# Fitting an antibody to a helix-turn-helix regulator

How can one antibody surface satisfy opposite charges, greasy side chains and exposed backbone at once? That is the problem posed by this site on a bacterial helix-turn-helix transcriptional regulator, where lysines, arginine and glutamate sit among leucines in helices and loops.

Target: MGESPITLGKLIKSARLEAGLTQDNLATRVGVTSRYIMAIENENKYPSIQVLSKIICTLKISADTIFYPEMQHKTVMTPTY

Starting antibody Fv: VH: EVQLVESGGGLVQPGGSLRLSCAASGLTISSYGMRWVRQAPGKGLEWVSLINFGGSTYYADSVKGRFIISRHNSKNILYLQMNSLRAEDTAVYFCARGPESPDHRVWGQGTAVTVSA VL: DIQLTQSPSFLSASVGDRVTITCRASQGIDILGAWYQQKPGRAPKLLIYADEILASGVPSRFSGSGSGTVFTLTISSLQPEDFATYYCQQYESFPFTFGQGTKLEIK

Modelled complex:
């Protein structure tokens, strides 16, 4: 397996594009600037917990996908209790 | 459970019109990016259109100006109005939600549209 | 528009083989990709999204990767039920185009 780990920015970008939203659309709904969204998606900026929570709710992203990506593999993953 | 059920397909002459419907249950379509994808007989998949949850619409070049995606939020139905139909529009049409959620990757079973003289 | 070319278009392999299907975008940087499996007469099934995330219920023998304009689907140990046609899709920019498909036949 090559080293190409999924980043938080890539997950957010994926969900935004699946929803058909521009960075401006998402920024408006979350209450930040579009520059801030661009930094999160493309420049690996980590948002505050408050901003991240709004992004997750707006885009309906699974928290497990962000925090515990290995939980996506039901047969090989070790559950976190 | 999330279900998407397409209807409204049929046989139509070139230049004619059809309206496809996609009835959704288990999800509120206005909360997601909803889309149409088509597949001509024996051919591959072709993305057709999307409406985002803000109401903005996007189209493949091959259908732009002829097809109109829309939705009725209280009925929870997605529509595809297809006008000025051509033989190359012959396909099975699927409605779908995109691949952003692992729990609700639902495609309908499709509705067949045949455009033939 | 971003055009996607899959290679190979046809693939014949034995049970247990490692199989790789490649999807190349005509333009763009860091293209987001998804992979679908379709069996005859059925709707497509999502396998991989965001280049590398396995969809719910998909066996772990499926994996994906992506870098730049290229993304790949790998089946680490081919099973008889993997006979299908596989499609890539990009969703970086509209229109969200599909590749032409790869038909996988089991020897």
């Amino acid at each position: 397996m090559g080293e190409s780990p999924i980043t938080l920015g890539k997950l957010i970008k994926s969900a935004r594009l699946e929803a058909g939203l521009t960075q401006d659309n998402l920024a408006t709904r979350v209450g930040v600037t579009s520059r801030y969204i661009m930094a999160i998606e493309n420049e690996n900026k980590y948002p505050s917990i408050q901003v991240l929570s709004k992004i997750i709710c707006t885009l309906k992203i699974s928290a497990d996908t962000i925090f515990y990506p290995e939980m996506q593999h039901k047969t090989v993953m070790t559950p976190t209790y | 459970e999330v279900q998407l059920v397409e209807s409204g397909g049929g046989l139509v002459q070139p230049g004619g019109s059809l309206r496809l419907s996609c009835a959704a249950s288990g999800l509120t379509i206005s909360s997601y990016g909803m889309r149409w994808v088509r597949q001509a007989p024996g051919k591959g998949l072709e993305w057709v259109s999307l409406i985002n949850f803000g109401g903005s619409t996007y189209y493949a070049d091959s259908v732009k100006g002829r097809f109109i995606i829309s939705r009725h939020n209280s009925k929870n139905i997605l529509y595809l109005q297809m006008n000025s139909l051509r033989a190359e529009d012959t396909a099975v049409y699927f409605c779908a939600r995109g691949p952003e959620s692992p729990d609700h990757r639902v495609w309908g079973q499709g509705t067949a549209v045949t455009v033939s003289a | 528009d971003i055009q996607l070319t899959q290679s190979p278009s046809f693939l014949s392999a034995s049970v247990g083989d490692r199989v790789t299907i490649t999807c190349r975008a005509s333009q763009g940087i860091d293209i987001l990709g998804a992979w679908y499996q379709q069996k005859p007469g059925r709707a497509p099934k999502l396998l991989i999204y965001a280049d590398e995330i396995l969809a719910s219920g998909v066996p772990s023998r499926f994996s994906g990767s992506g870098s730049g304009t290229v993304f790949t689907l790998t089946i680490s140990s081919l099973q008889p039920e993997d006979f299908a046609t596989y499609y890539c899709q990009q969703y970086e920019s509209f229109p969200f185009t599909f590749g032409q498909g790869t038909k996988l036949e089991i020897k």

Numbering runs sequentially along each chain, and heavy and light denote the antibody's chains. All structures and outcomes here are computed predictions, untested by experiment. Each variant is compared with the working design, the best so far.

## The loops and neighboring framework

Variant 1 puts glutamine in place of both heavy Tyr32, which rests against target Lys60, and light Leu54, which meets target His73. What is the expected effect on binding?

Prediction: Likely much impaired. No reliable pose emerges. Polar amides may be poor substitutes for these packing surfaces, though either swap could be responsible.

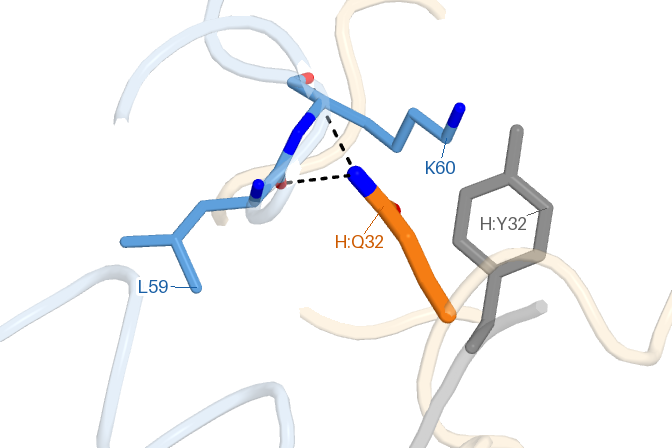
Glutamine in place of heavy Tyr32 near target Leu59 and Lys60, with old side chains gray, new ones orange and target residues blue. The close-ups each come from a single predicted structure, whose polar contacts are dashed; the description keeps to bonds found in a majority of the models.

Variant 2 has asparagine in place of heavy Arg35, methionine in place of light Tyr49 and leucine in place of light Ile53. Arg35 binds target Glu18 by a salt bridge and a hydrogen bond to its backbone, Tyr49 grazes target Ser14 and Thr65, and Ile53 contacts target Ile6 and Leu11. Will the antibody engage more strongly?

Prediction: No, far less strongly, and its placement is uncertain. Short, neutral asparagine cannot form the salt bridge, making it a plausible culprit.

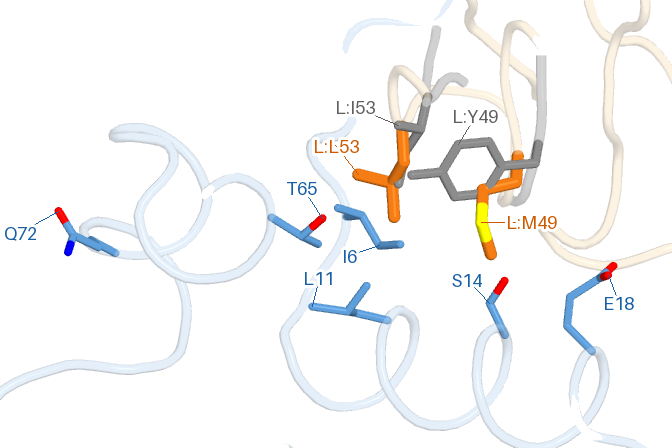
Leucine at light 53 and methionine at light 49, with target Ile6, Leu11, Ser14 and Thr65.

## The heavy-chain loops and CDR-L1

Variant 3 places tyrosine at heavy Asn52, arginine at heavy Gly98 and phenylalanine at heavy Pro102. Asn52 hydrogen-bonds to the backbone of target Gly20, Gly98 brushes target Glu18, and Pro102 has no lasting contact. Is binding better?

Prediction: No, it is much worse, with no dependable pose. All three swaps add bulk, which may crowd the interface or reshape the loops.

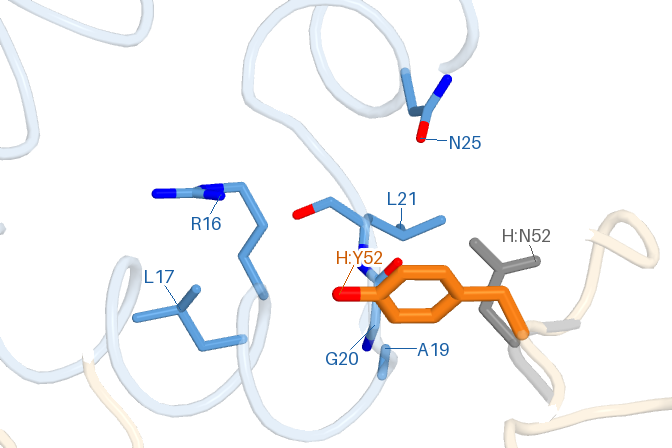
Tyrosine at heavy 52, overlaid on the earlier pose near target Ala19, Gly20 and Leu21.

Variant 4 has tyrosine in place of heavy Phe53, and alanine in place of both heavy Gly98 and light Asp30. Phe53 lies against target Ala19, Leu21 and Arg29, while Gly98 skims target Glu18 and Asp30 skims target Lys13. How well does it bind?

Prediction: Probably less well than before. The model cannot settle on a pose, so contacts do not reveal which modest change matters.

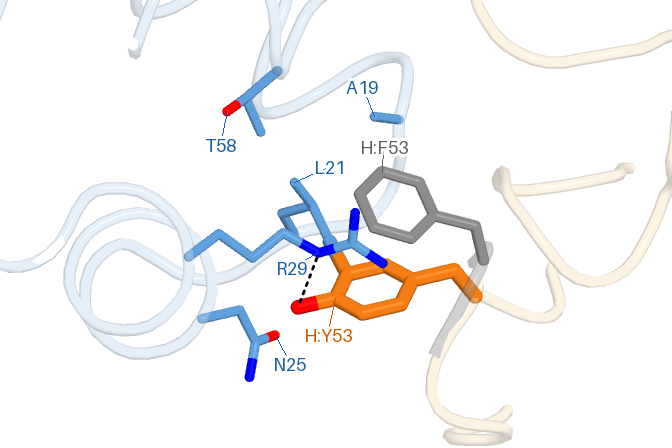
Tyrosine at heavy 53, with target Ala19, Leu21 and Arg29.

Variant 5 puts isoleucine in place of that same heavy Phe53 and serine in place of light Leu32, which contacts target Lys10, Lys13 and Ser14. Is affinity left intact?

Prediction: Affinity actually increases, and this becomes the working design. Ile53 packs against target Leu21 and Arg29, and its backbone hydrogen-bonds to Arg29. Ser32 only grazes target Leu17, but light Ile31 gains contact with target Lys10 and a backbone hydrogen bond to target Ser14. The Lys10 salt bridge passes from light Asp51 to light Asp30. Smaller side chains may let the loops settle closer, though neither swap can claim the credit alone.

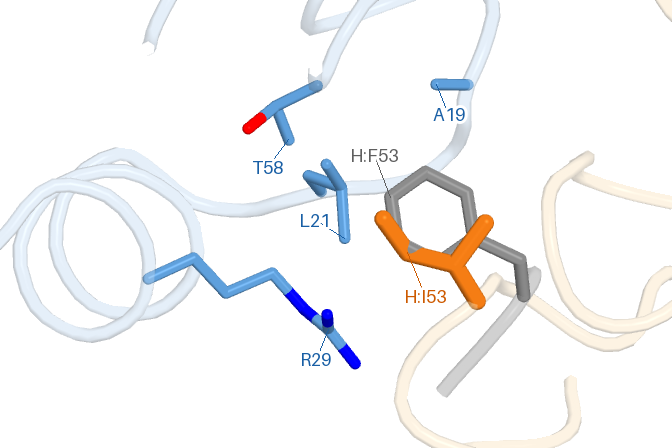
Isoleucine at heavy 53, with target Ala19, Leu21 and Arg29.

## Around the target's Ser14 and Glu18

Variant 6 has glutamine in place of light Ile31 and serine in place of light Tyr49. Besides its backbone bond, Ile31 packs against target Ile6, Lys10 and Ser14; Tyr49 just reaches target Thr65. Does this loosen the antibody's hold?

Prediction: Yes, the hold is greatly reduced, and no convincing pose remains. Both swaps remove hydrophobic surface, perhaps most importantly at the well-packed Ile31.

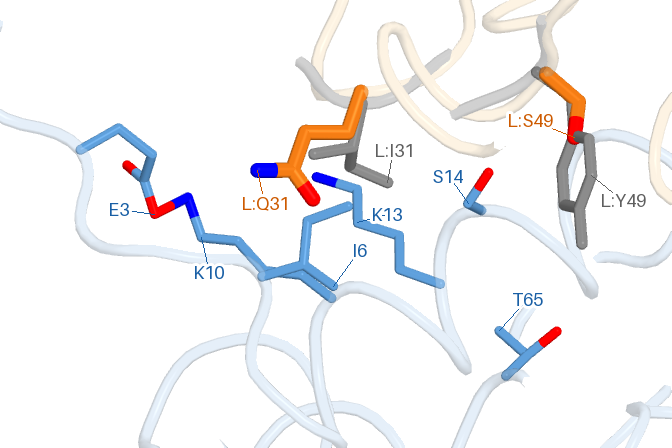
Glutamine at light 31 and serine at light 49, overlaid on the earlier pose near target Ile6, Lys10, Ser14 and Thr65.

Variant 7 puts aspartate in place of heavy Glu100, now touching target Lys60, and leucine in place of light Tyr91. Tyr91 hydrogen-bonds to target Ser14 and packs against Ser14, Leu17 and Glu18. What binding outcome is expected?

Prediction: Likely severely impaired, without a trustworthy pose. Aspartate preserves the charge, whereas leucine offers neither ring nor hydroxyl, so suspicion falls on position 91.

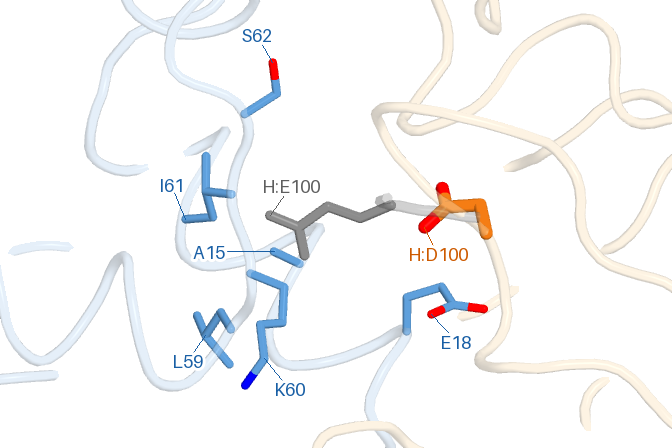
Aspartate at heavy 100, overlaid on the earlier pose near target Glu18 and Lys60.

Variant 8 has asparagine in place of light Tyr91, with the contacts just described, and histidine in place of light Phe96, which leans on target Glu18. Will it engage more strongly?

Prediction: No, much less strongly. The pose shifts, leaving Asn91 scarcely touching target Leu17 and His96 without a stable partner. Heavy Tyr32 moves from target Lys60 to Glu18, and heavy Arg35 loses both bonds to Glu18. The two aromatic rings may help hold the antibody in register.

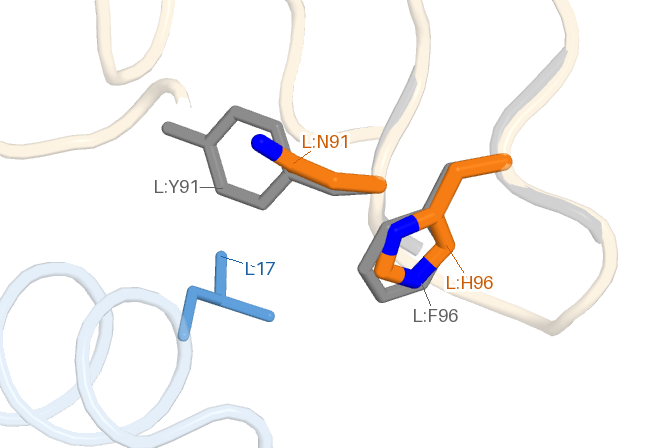
Asparagine at light 91 and histidine at light 96 near target Leu17, with the old binder overlaid on the new pose.

Variant 9 puts methionine in place of heavy Gly33 and phenylalanine in place of heavy Gly98. These glycines lightly touch target Ala19 and Glu18, respectively. Is binding better?

Prediction: No, far worse, and the antibody cannot be placed with confidence. A faint contact need not mean spare room: these glycines may sit too close for large side chains.

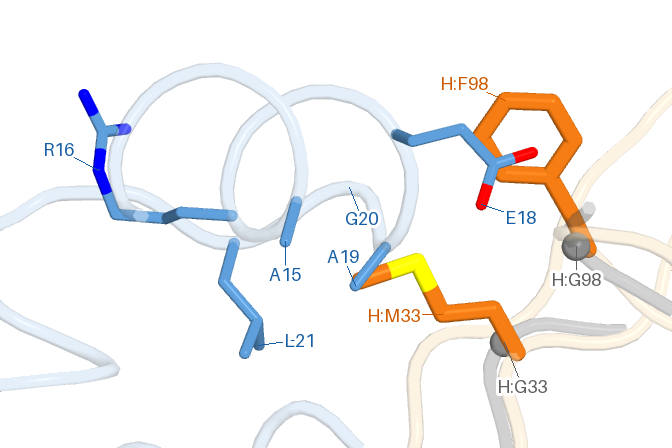
Methionine at heavy 33 and phenylalanine at heavy 98, overlaid on the earlier pose near target Glu18 and Ala19.

## CDR-H3 and CDR-L2

Variant 10 has leucine in place of heavy Pro99, which packs against target Glu18. How well does it bind?

Prediction: Probably better than before, so the swap is kept. Leu99 retains the packing and adds a hydrogen bond from its backbone to Glu18. Proline lacks a backbone NH, so supplying that donor beside a carboxylate likely explains the gain.

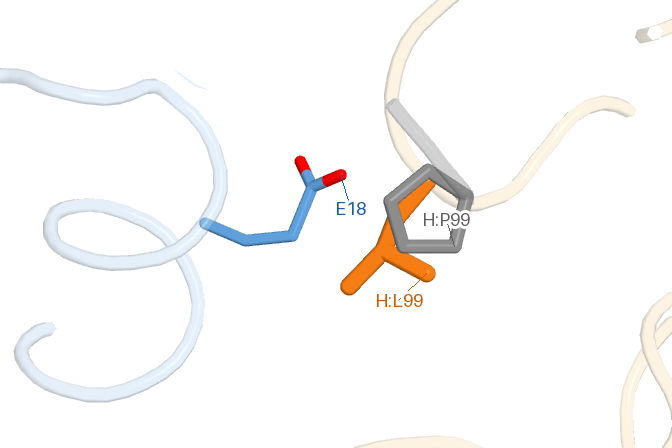
Leucine at heavy 99 beside target Glu18.

Variant 11 combines aspartate in place of heavy Glu100, valine in place of light Glu52 and leucine in place of light Ile53. Glu100 now has no steady partner, and both light residues touch target Ile6. Is affinity left intact?

Prediction: It actually rises, and all three swaps join the working design. Asp100 contacts target Lys60, Val52 meets target Pro5, and Leu53 skims target Leu11 and Thr65, while light Phe96 leaves target Glu18. Valine may suit this nonpolar patch better than glutamate, but no swap is isolated. The aspartate and leucine also appear in variants 7 and 2, suggesting that their companions caused those predicted losses.

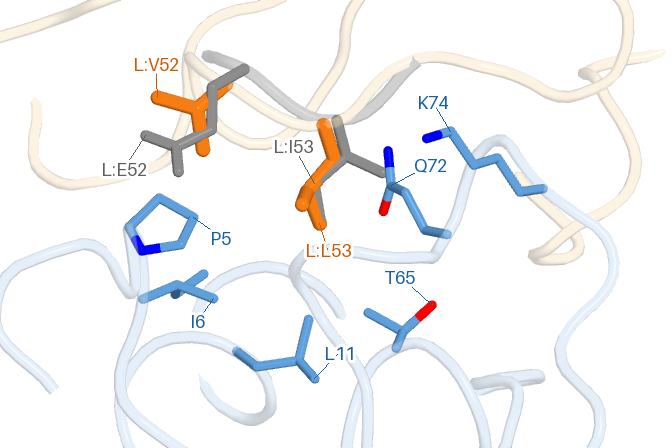
Leucine at light 53 and valine at light 52, with target Pro5, Ile6, Leu11 and Thr65.

## Around the target's Gly20 loop

Variant 12 places tyrosine at heavy Asn52, glutamate at heavy Ile53 and asparagine at light Tyr91. Asn52 bonds to the backbone of target Gly20 and touches Leu21, Ile53 contacts target Leu21 and Arg29, and Tyr91 spans target Ser14, Leu17 and Glu18. Does the hold weaken?

Prediction: Yes, sharply, with no credible pose. Glutamate might pair with Arg29, but it would put charge against Leu21, and the other swaps disturb hydrogen-bonding positions.

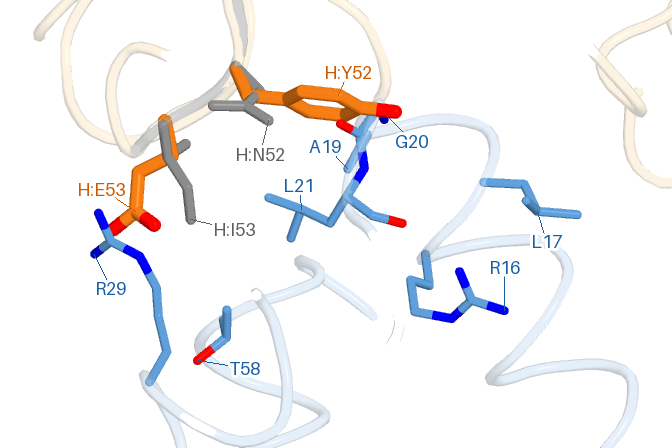
Tyrosine at heavy 52 and glutamate at heavy 53, overlaid on the earlier pose near target Gly20, Leu21 and Arg29.

Variant 13 has glutamine in place of heavy Ser56, which makes no consistent target contact. What should happen to binding?

Prediction: It likely stays comparable, and the swap is not kept. Gln56 just reaches target Asn25, probably too peripheral a contact to matter.

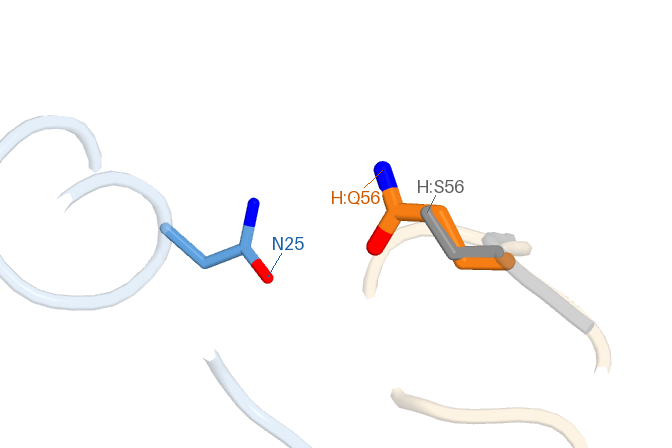
Glutamine at heavy 56 near target Asn25.

Variant 14 puts serine in place of heavy Gly33, which brushes target Ala19. Will it engage more strongly?

Prediction: No, about as strongly, so glycine stays. Ser33 packs against Ala19 and hydrogen-bonds to its backbone, and light Phe96 regains target Glu18. A small side chain apparently fits, but the new bond may merely repay the cost of shedding water.

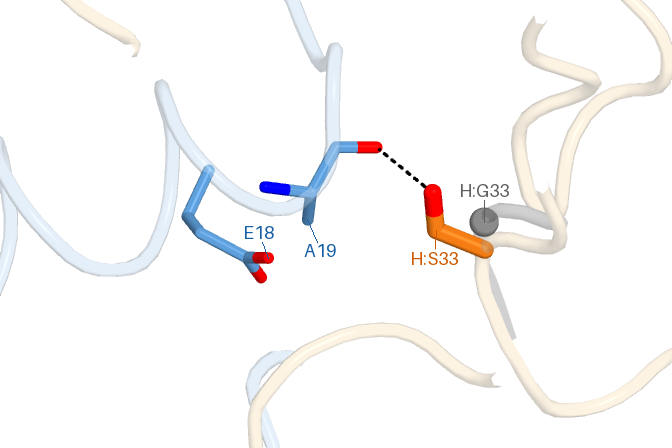
Serine at heavy 33, with target Glu18 and Ala19.

Variant 15 has lysine in place of heavy Asn52, the partner of target Gly20 and Leu21, and histidine in place of heavy Gly98, beside target Glu18. Is binding better?

Prediction: No, much worse, and the pose is unresolved. Crowding is plausible at either position, although neither is ever changed alone.

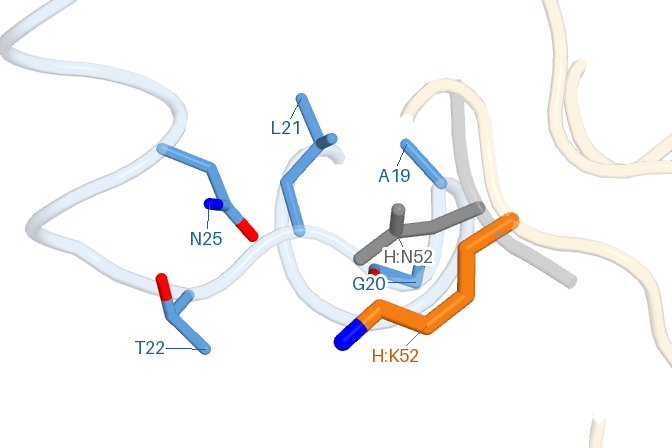
Lysine at heavy 52, with target Ala19, Gly20 and Leu21.

## The assembled interface

The best design is variant 11, predicted to bind far better than the start and modelled with a confident interface. It carries the new heavy Ile53, Leu99 and Asp100 and light Ser32, Val52 and Leu53.

Final design: VH: EVQLVESGGGLVQPGGSLRLSCAASGLTISSYGMRWVRQAPGKGLEWVSLINIGGSTYYADSVKGRFIISRHNSKNILYLQMNSLRAEDTAVYFCARGLDSPDHRVWGQGTAVTVSA VL: DIQLTQSPSFLSASVGDRVTITCRASQGIDISGAWYQQKPGRAPKLLIYADVLLASGVPSRFSGSGSGTVFTLTISSLQPEDFATYYCQQYESFPFTFGQGTKLEIK

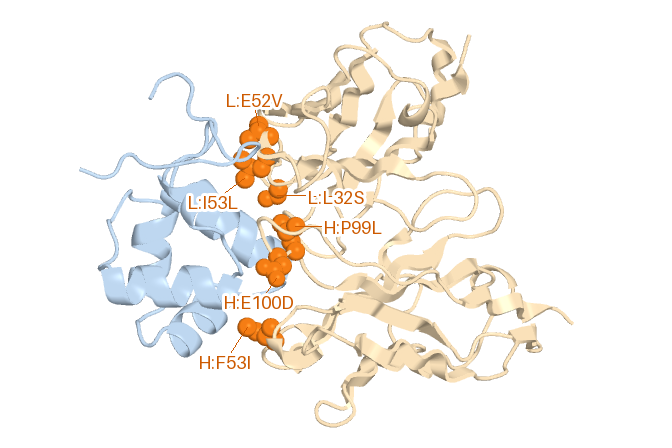
The final complex, with the target pale blue, the antibody pale orange and changed side chains as orange spheres.

The predictions favor surrounding target Glu18 with positive charge, from heavy Arg35 and Arg105, and a backbone donor at heavy 99. They favor tyrosine at light 91 for target Ser14 and Leu17, and a compact amide at heavy 52 for the backbone of target Gly20. Branched hydrophobic residues suit heavy 53 against target Leu21 and Arg29, light 31 against target Ile6 and Lys10, and light 52 against target Pro5. Light Asp30 pairs with target Lys10, while heavy Tyr32 and Asp100 flank target Lys60, which also bonds to the heavy-chain backbone.

The models argue against bulk at heavy 33 and 52, replacing heavy Gly98, and removing heavy Arg35 or light Tyr91. These warnings rest on combined swaps, so they are less certain than the predicted benefit of leucine at heavy 99.